# Mutations in a nanobody designed against a bacterial cupin domain

The surface that the nanobody covers on this bacterial cupin type-2 domain-containing protein consists mostly of loops, together with a few neighbouring strand residues. All structures here are computed models, and every effect on binding is a prediction drawn from them, not a measurement.

Target sequence: MEVIPRNPEAATEILPGVFKTPKVKTDALEVLELEIMPGAALDPHDMPCFVTFFAIEGTGTFTYGDRVVTVPAGDMVRANTGTERFWANRGTTKLRLLVVKSLGEK

Starting nanobody sequence: QVQLQESGGGLVQAGGSLRLSCKASGISISDAQMTWYRQAPGKERELVALIDPEGGTKTVDSVKGRFTISRDNVQNTVYLEMNNLKPEDTAVYYCNALDLVRVRSYWGQGTQVTVSS

The two are predicted to dock like this:
């Protein structure tokens, strides 16, 4: 049994206004938090694995191929590999996401 | 080649005024959500004011009534008019553009505002 604290001091800015905080990394699984300031966005990208997102705080805009969806706090997004995607924050408060990468799953 | 270039910062006495400008190139601000941020030493970057493509604005409570965001789509420039400045407004001010056509976010390099008591 392991309790992993939030640990915001470990956050690193990976893009302007986008912060990543690691939580767990194994051969099968990577868990991290993303914090996205209002007006910030990740670059469009694909992932080599299945990714689950949970919106902890704020409301995000998730682009997946030609689809754009609004994801409020409490909602979850599950994304297959093979489609370009990214998050953006069109709101006025911080967007905080839990990110779970299933490193063998597509 | 998207660039955001801030200007208008400087040293000013408490109670004074400054006007910040953010000139955009490589994108049209008429298709973007434009935001001013500030970051004081040792603090997190915080939203100050934003303006959407339709001209709707939001301003944080700490600067409401003192700061006004506006834009000039012809000059492709966003402004932050800052009045009744206080020492607590001292920070680097950043311009952000969330381009809704390309769905990309861009940041300027920032301009220093220093308010002496």
């Amino acid at each position: 049994m392991e309790v992993i604290p939030r640990n915001p001091e470990a956050a690193t800015e990976i893009l302007p206004g986008v912060f990543k905080t690691p939580k767990v990394k194994t051969d099968a699984l990577e868990v991290l938090e993303l914090e996205i300031m209002p007006g910030a966005a990740l670059d469009p990208h694909d992932m080599p694995c299945f990714v689950t997102f949970f919106a902890i705080e704020g409301t995000g805009t998730f682009t997946y191929g030609d689809r754009v969806v609004t994801v409020p706090a409490g909602d979850m997004v599950r994304a297959n590999t093979g489609t370009e995607r990214f998050w953006a924050n069109r709101g006025t408060t911080k967007l905080r996401l839990l990110v779970v990468k299933s490193l063998g799953e597509k | 080649q998207v660039q955001l270039q801030e200007s208008g910062g400087g040293l000013v006495q408490a109670g004074g005024s400054l006007r910040l400008s953010c000139k955009a190139s490589g994108i049209s601000i008429s298709d973007a959500q434009m935001t001013w941020y500030r970051q004081a030493p040792g603090k997190e970057r915080e939203l100050v004011a934003l303006i959407d493509p339709e001209g709707g604005t939001k301003t944080v409570d700490s600067v409401k009534g003192r700061f006004t965001i506006s834009r000039d789509n012809v000059q492709n420039t966003v402004y932050l008019e800052m009045n009744n400045l206080k020492p607590e407004d001292t920070a680097v001010y950043y311009c952000n553009a969330l381009d809704l056509v390309r769905v990309r976010s861009y940041w300027g390099q920032g301009t220093q505002v220093t308010v002496s008591s």

Residues are numbered sequentially along each chain, without an antibody numbering scheme. At the start, the nanobody's CDR3 loop lies over target G39, A40, D43, P44, F86 and R90. Its CDR2 meets target T92, and its framework reaches target P16, M37, P38 and T92. Each mutant carries one mutation in the nanobody and is compared with the baseline, the best design up to that point.

## L50I

L50, in CDR2, rests against target T92. The L50I mutant is predicted to bind more tightly than the baseline and takes its place. Isoleucine keeps the same contact, so the contacts alone do not explain the gain. Its branch, which lies nearer the backbone, may fit this spot better.

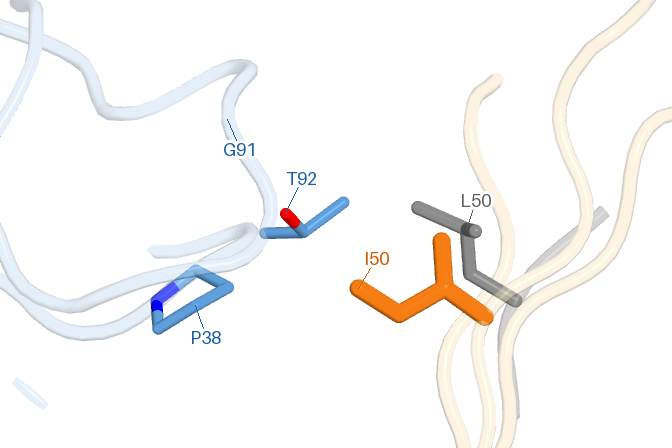
L50I near target P38, G91 and T92, with the old side chain gray, the new one orange and target residues blue. Dashes in these pictures mark polar contacts in a single prediction; the text counts only contacts that most of the models share.

## L98I

L98, in CDR3, lies against target G39 and R90. For the L98I mutant, the predicted strength of binding shrinks sharply, and leucine stays. The model finds no dependable placement for the nanobody. Since the two residues are isomers, shape is a likelier cause than size or hydrophobicity.

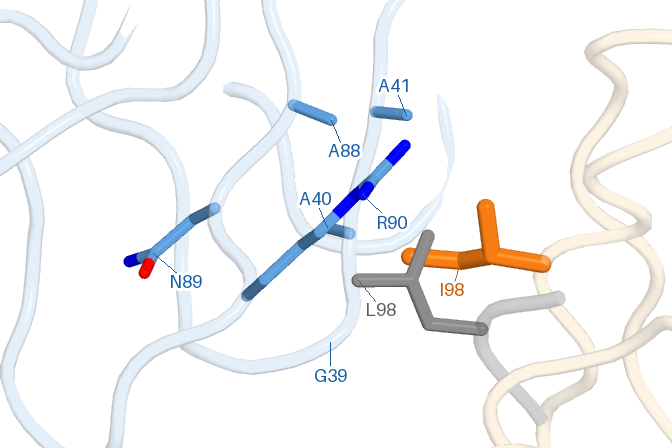
L98I beside target G39, A88 and R90.

## R102G

R102, in CDR3, only grazes target F86. With R102G, the predicted affinity for the target falls steeply, and the mutation is discarded. The complex cannot be modelled reliably, which the loss of so marginal a contact does not explain. Glycine may leave the loop too flexible.

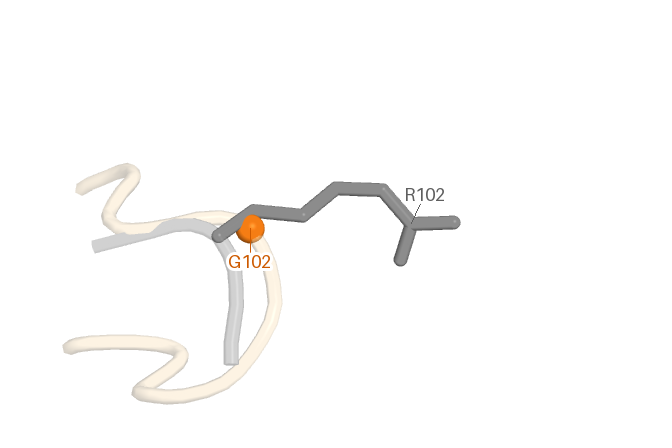
R102G, with no target residue near enough to be drawn.

## R104S

In the current baseline, CDR3 residue R104 leans on target P44. R104S pushes predicted binding far downward, so arginine is retained. No clear binding arrangement emerges. Serine is probably too short to reach the proline, and it also removes a positive charge near target D43.

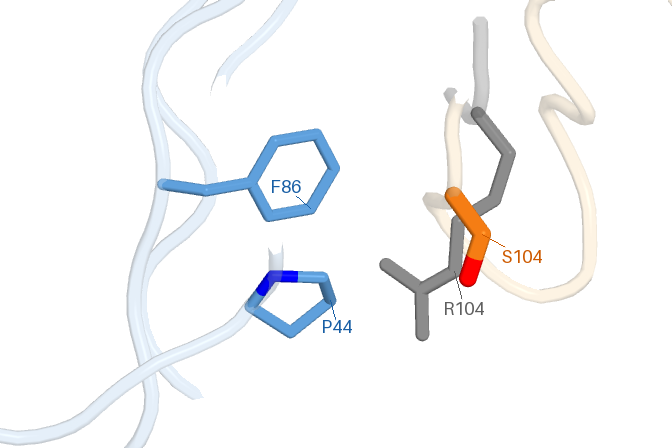
R104S with target P44 and F86.

## S105Y

S105, in CDR3, hydrogen-bonds to the backbone of target G39 and sits against target A40 and A41. The S105Y mutant is predicted to bind much more loosely than the baseline and is rejected. Its position on the target is uncertain, plausibly because an aromatic ring cannot fit where serine approaches the target loop so closely.

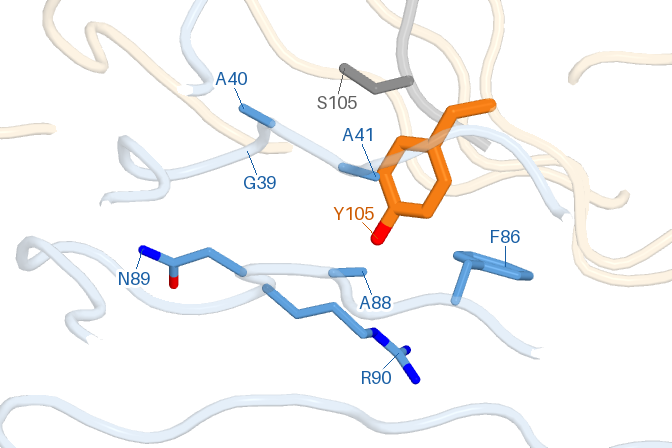
S105Y near target G39, A40, A41 and F86.

## N96G

N96, in CDR3, touches target G39 and hydrogen-bonds to its backbone. For the N96G mutant, the computed strength of binding shrinks, and the baseline stands. Glycine makes no lasting contact with the target. Nanobody Q33 gains a hydrogen bond to the backbone of target R90, but nanobody S105 loses its bond to target G39, and nanobody Y37 and R104 leave target M37 and P44, respectively. The asparagine appears to steady the interface around it.

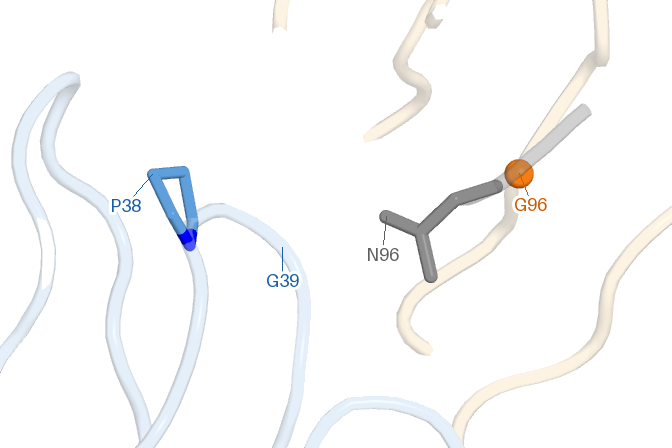
N96G beside target P38 and G39.

## N96A

Here alanine replaces the same asparagine that bonds to target G39. With N96A, the modelled affinity falls, and N96 is kept. Alanine also fails to hold a contact. Although nanobody L98 reaches target A88, nanobody Y37 loses target M37, and nanobody S105 loses both target A41 and its bond to target G39. As alanine and glycine both fall short, the missing amide is a likelier cause than added flexibility.

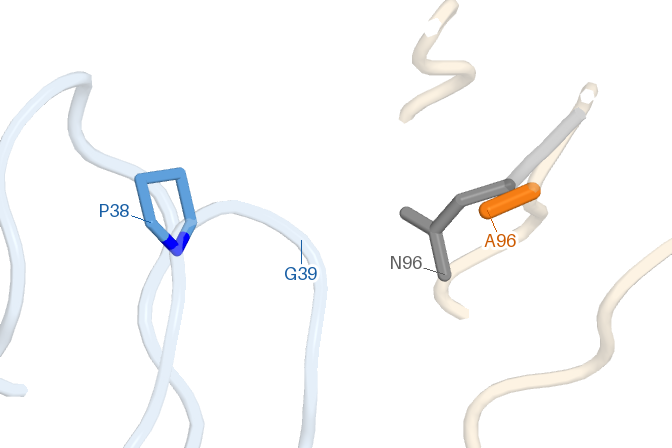
N96A beside target P38 and G39.

## V103N

V103, in CDR3, contacts target F86. V103N pushes predicted binding upward and joins L50I in the baseline. Asparagine keeps that contact, adds target T61, and hydrogen-bonds to target T63 and R90. Nanobody L100 also gains a backbone hydrogen bond to target R90, while nanobody R104 settles against target F86. An amide probably suits this patch because it can pair with the hydroxyl and guanidinium groups there, which valine's side chain cannot.

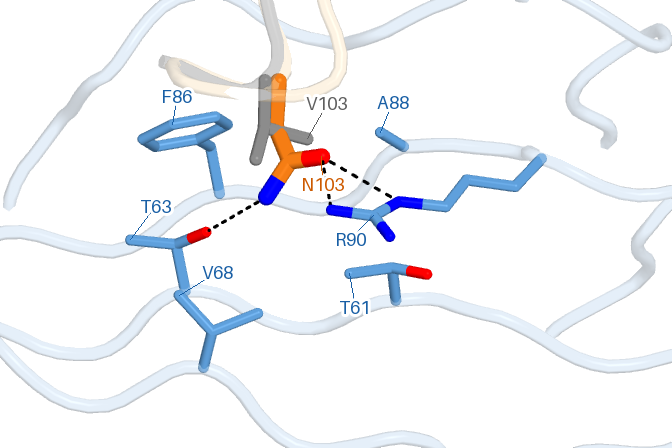
V103N among target T61, T63, F86 and R90.

## N103F

The new N103 touches target T61 and F86 and hydrogen-bonds to target T63 and R90. The N103F mutant is predicted to bind more loosely than the baseline, so asparagine remains. Phenylalanine lies against target T61, V68 and A88 but makes no hydrogen bonds, and the backbone bond between nanobody L100 and target R90 disappears. Nonpolar contact seems a poor substitute for polar pairing here.

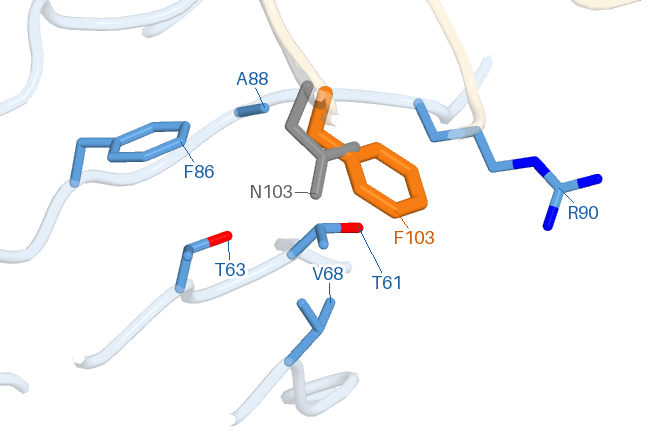
N103F among target T61, T63, V68, F86, A88 and R90.

## L100S

L100, in CDR3, lies along target R90 and forms a backbone hydrogen bond with it. For the L100S mutant, the expected strength of binding shrinks, and the mutation is dropped. Serine scarcely reaches the arginine. Nanobody N103 loses its bond to target T63, while nanobody L98 picks up target A88. A small side chain probably covers too little of target R90.

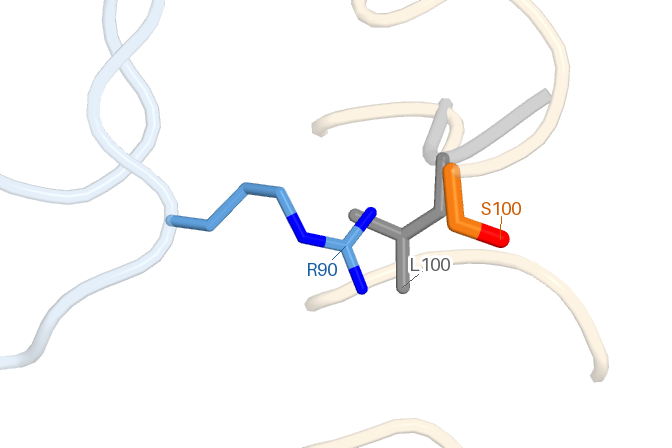
L100S next to target R90.

## S105K

S105 still bonds to the backbone of target G39 and nestles against target A40 and A41. With S105K, the predicted affinity falls sharply, leaving the baseline unchanged. The model does not settle on a complex. Like tyrosine, lysine may simply need more room than the site offers.

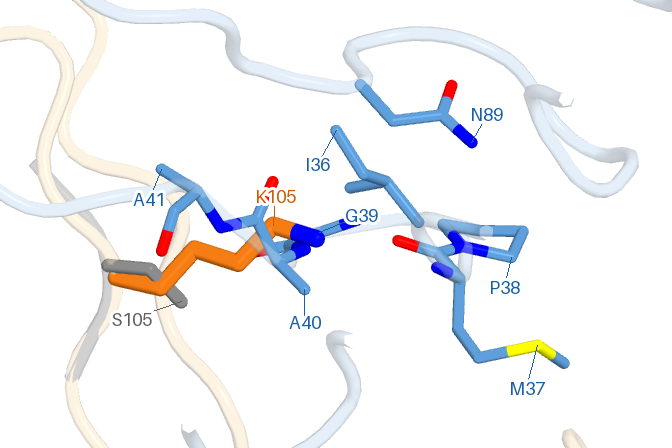
S105K laid onto the earlier design's pose, near target P38, G39, A40 and A41.

## L98V

Valine shortens the CDR3 leucine that meets target G39 and R90. L98V pushes computed binding far downward and is not carried forward. No trustworthy docking is obtained. Valine and isoleucine both branch at the beta carbon, which may crowd the target loop or alter the course of CDR3.

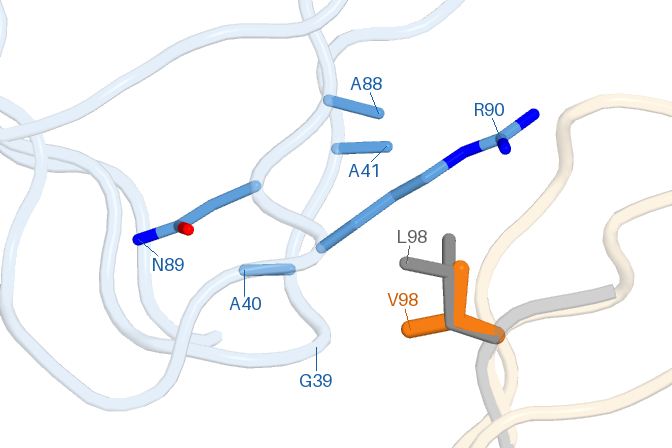
L98V laid onto the earlier design's pose, beside target G39, A88 and R90.

## L98I with V103N present

Isoleucine is tried again for the leucine against target G39 and R90, now in a baseline containing N103. This mutant is predicted to bind far more loosely than the baseline, and leucine stays. The nanobody shifts, placing I98 against target G39, F86 and A88. Nanobody Q33 and S105 gain hydrogen bonds to target R90 and D43, respectively, and nanobody L47 touches target T92. However, nanobody N96 loses its hold on target G39, and nanobody I50 leaves target T92. Beta branching seems to unseat the interface, and the new contacts do not compensate.

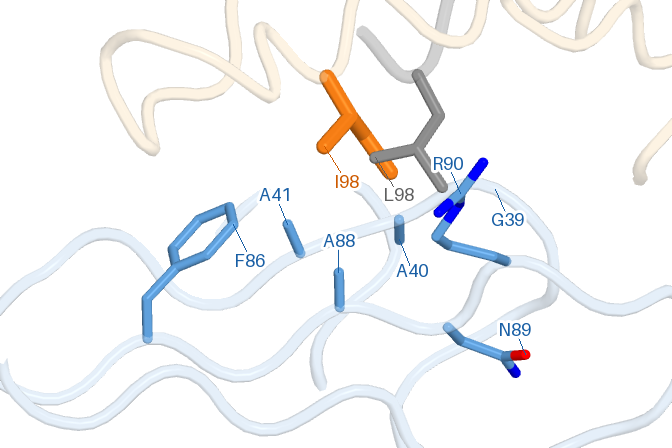
L98I in the N103 background, with target G39, F86, A88 and R90.

## Q33E

Q33, in CDR1, rests against target R90. For the Q33E mutant, the predicted strength of binding shrinks greatly, so glutamine is retained. Although an acid beside an arginine looks attractive, the complex is left poorly defined, with no contacts to explain why. Glutamate may be costly to strip of water, and its side chain cannot donate a hydrogen bond to the nearby target backbone.

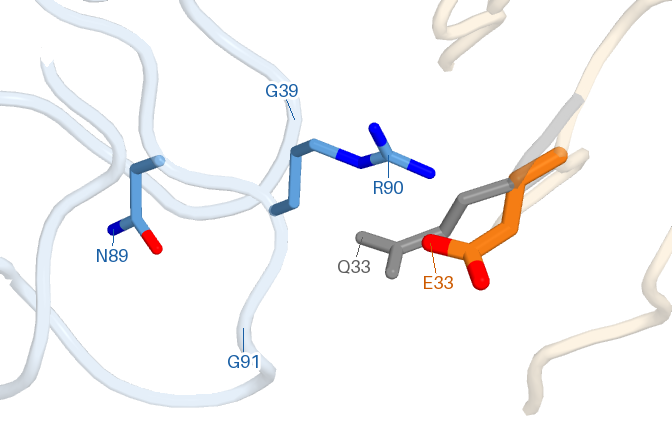
Q33E near target G39, N89, R90 and G91.

## S105D

Aspartate replaces the serine that adjoins target G39, A40 and A41. With S105D, the computed affinity falls steeply, and the mutation is set aside. Again the nanobody has no reliable placement. Since both charges fare badly, limited space is the simpler explanation, though burying a charge may add to the cost.

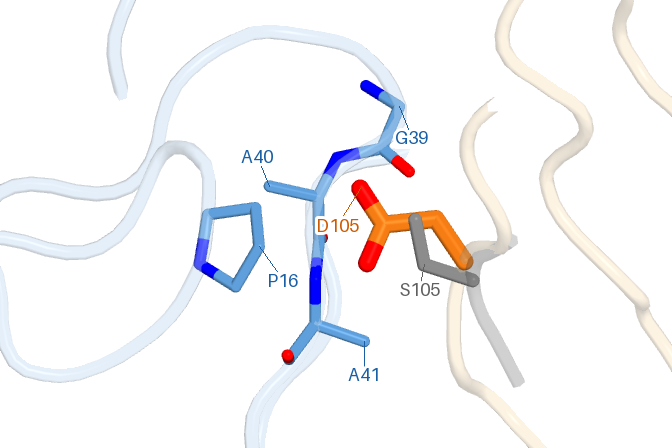
S105D laid onto the earlier design's pose, near target P16, G39, A40 and A41.

## S105F

Phenylalanine puts a nonpolar ring in place of the same serine beside target G39, A40 and A41. S105F pushes predicted binding far downward, and serine stays. No convincing complex is modelled. Every replacement tried here is larger than serine, which points to crowding regardless of chemistry.

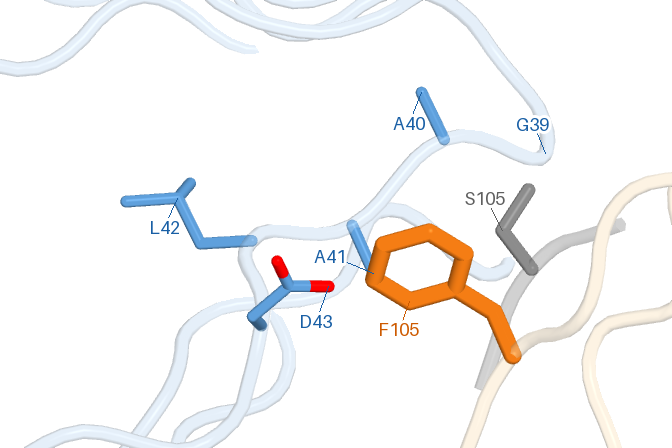
S105F near target G39, A40, A41 and D43.

## L100E

Glutamate replaces the leucine that flanks target R90 and shares a backbone hydrogen bond with it. The L100E mutant is predicted to bind much more loosely than the baseline and is rejected. Glutamate does touch target R90 and forms a salt bridge with it, and nanobody L98 gains target A88. But the backbone bond is gone, nanobody N103 loses its bond to target T63, and nanobody R104 leaves target F86. The ion pair apparently cannot repay the lost nonpolar cover and the disturbance to the loop.

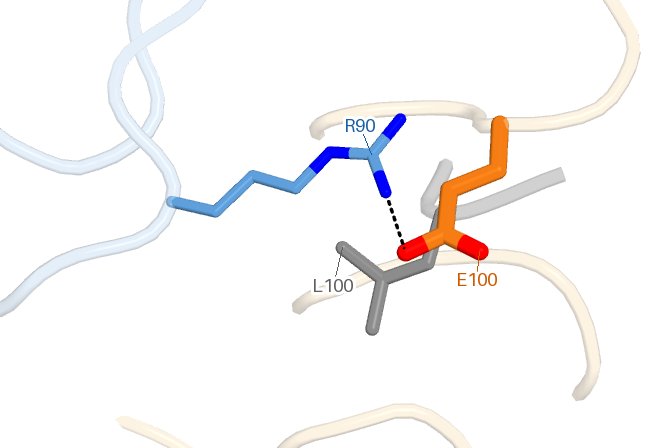
L100E next to target R90.

## L100W

Tryptophan is tried in place of that same leucine alongside target R90. For the L100W mutant, the predicted strength of binding grows greatly, and it becomes the baseline. W100 preserves both the contact with the arginine and the backbone hydrogen bond. No new partner accounts for the gain, but a broad indole ring may cover the arginine better and allow a cation–π interaction. The bond from nanobody N103 to target T63 is lost, as with serine and glutamate, so it seems not to decide the outcome.

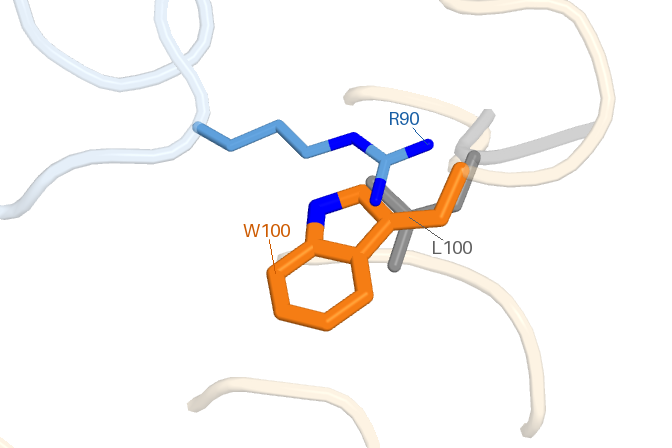
L100W next to target R90.

## I50Q

I50, in CDR2, now touches target P38 and T92. With I50Q, the expected affinity falls, and isoleucine is kept. Glutamine gives up these contacts and hydrogen-bonds to the backbone of target G91, while nanobody Q33 loses its own bond to that backbone. Nanobody L47 moves against target P38. The mutation seems merely to swap one hydrogen bond for another at the expense of close nonpolar contact.

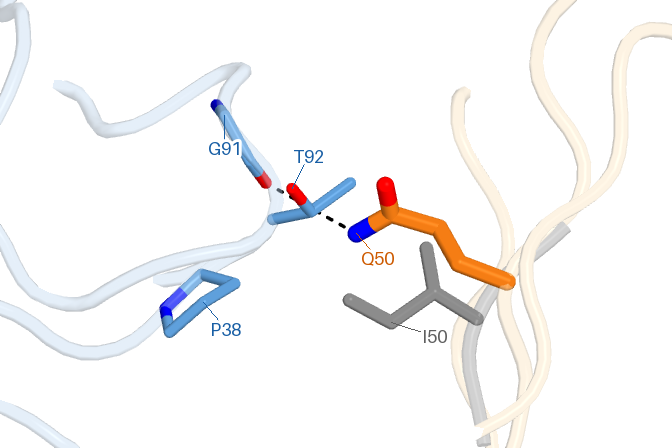
I50Q near target P38, G91 and T92.

## The resulting design

The best design combines L50I, V103N and L100W. It is predicted to bind far more tightly than the starting nanobody, and its interface is modelled with confidence.

Final nanobody sequence: QVQLQESGGGLVQAGGSLRLSCKASGISISDAQMTWYRQAPGKERELVAIIDPEGGTKTVDSVKGRFTISRDNVQNTVYLEMNNLKPEDTAVYYCNALDWVRNRSYWGQGTQVTVSS

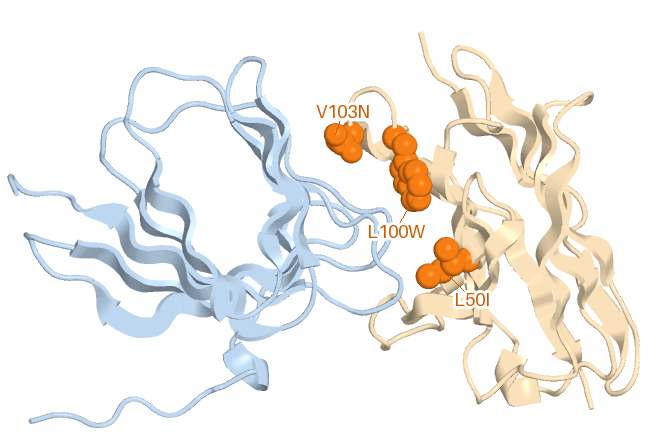
The whole final complex, with the target pale blue, the nanobody pale orange and the side chains that differ from the start as orange spheres.

## What the target asks of a binder

The predictions favor a binder that grips the backbone around target G39 and surrounds target R90. At the first site, they favor nanobody N96 and a small S105, both hydrogen-bonded to target G39, with framework Y37 bonded to the backbone of target P38. At the second, they favor a large aromatic residue at nanobody position 100 and neutral amides at positions 33 and 103. Nanobody L98 spans the two sites.

Around this core, the models favor isoleucine at nanobody position 50, against target P38 and T92. They also favor keeping nanobody R104, which in the final design forms a salt bridge with target D43 and touches target P44 and F86, and nanobody R102, despite its marginal contact.

The predictions argue against larger residues at nanobody position 105, beta branching at 98, and trimming the side chains at 96, 100, 102 or 104. They also disfavor phenylalanine at 103, glutamine at 50, and glutamate at 33 or 100. Target R90 appears better served by aromatic cover and neutral hydrogen-bonding partners than by an opposite charge.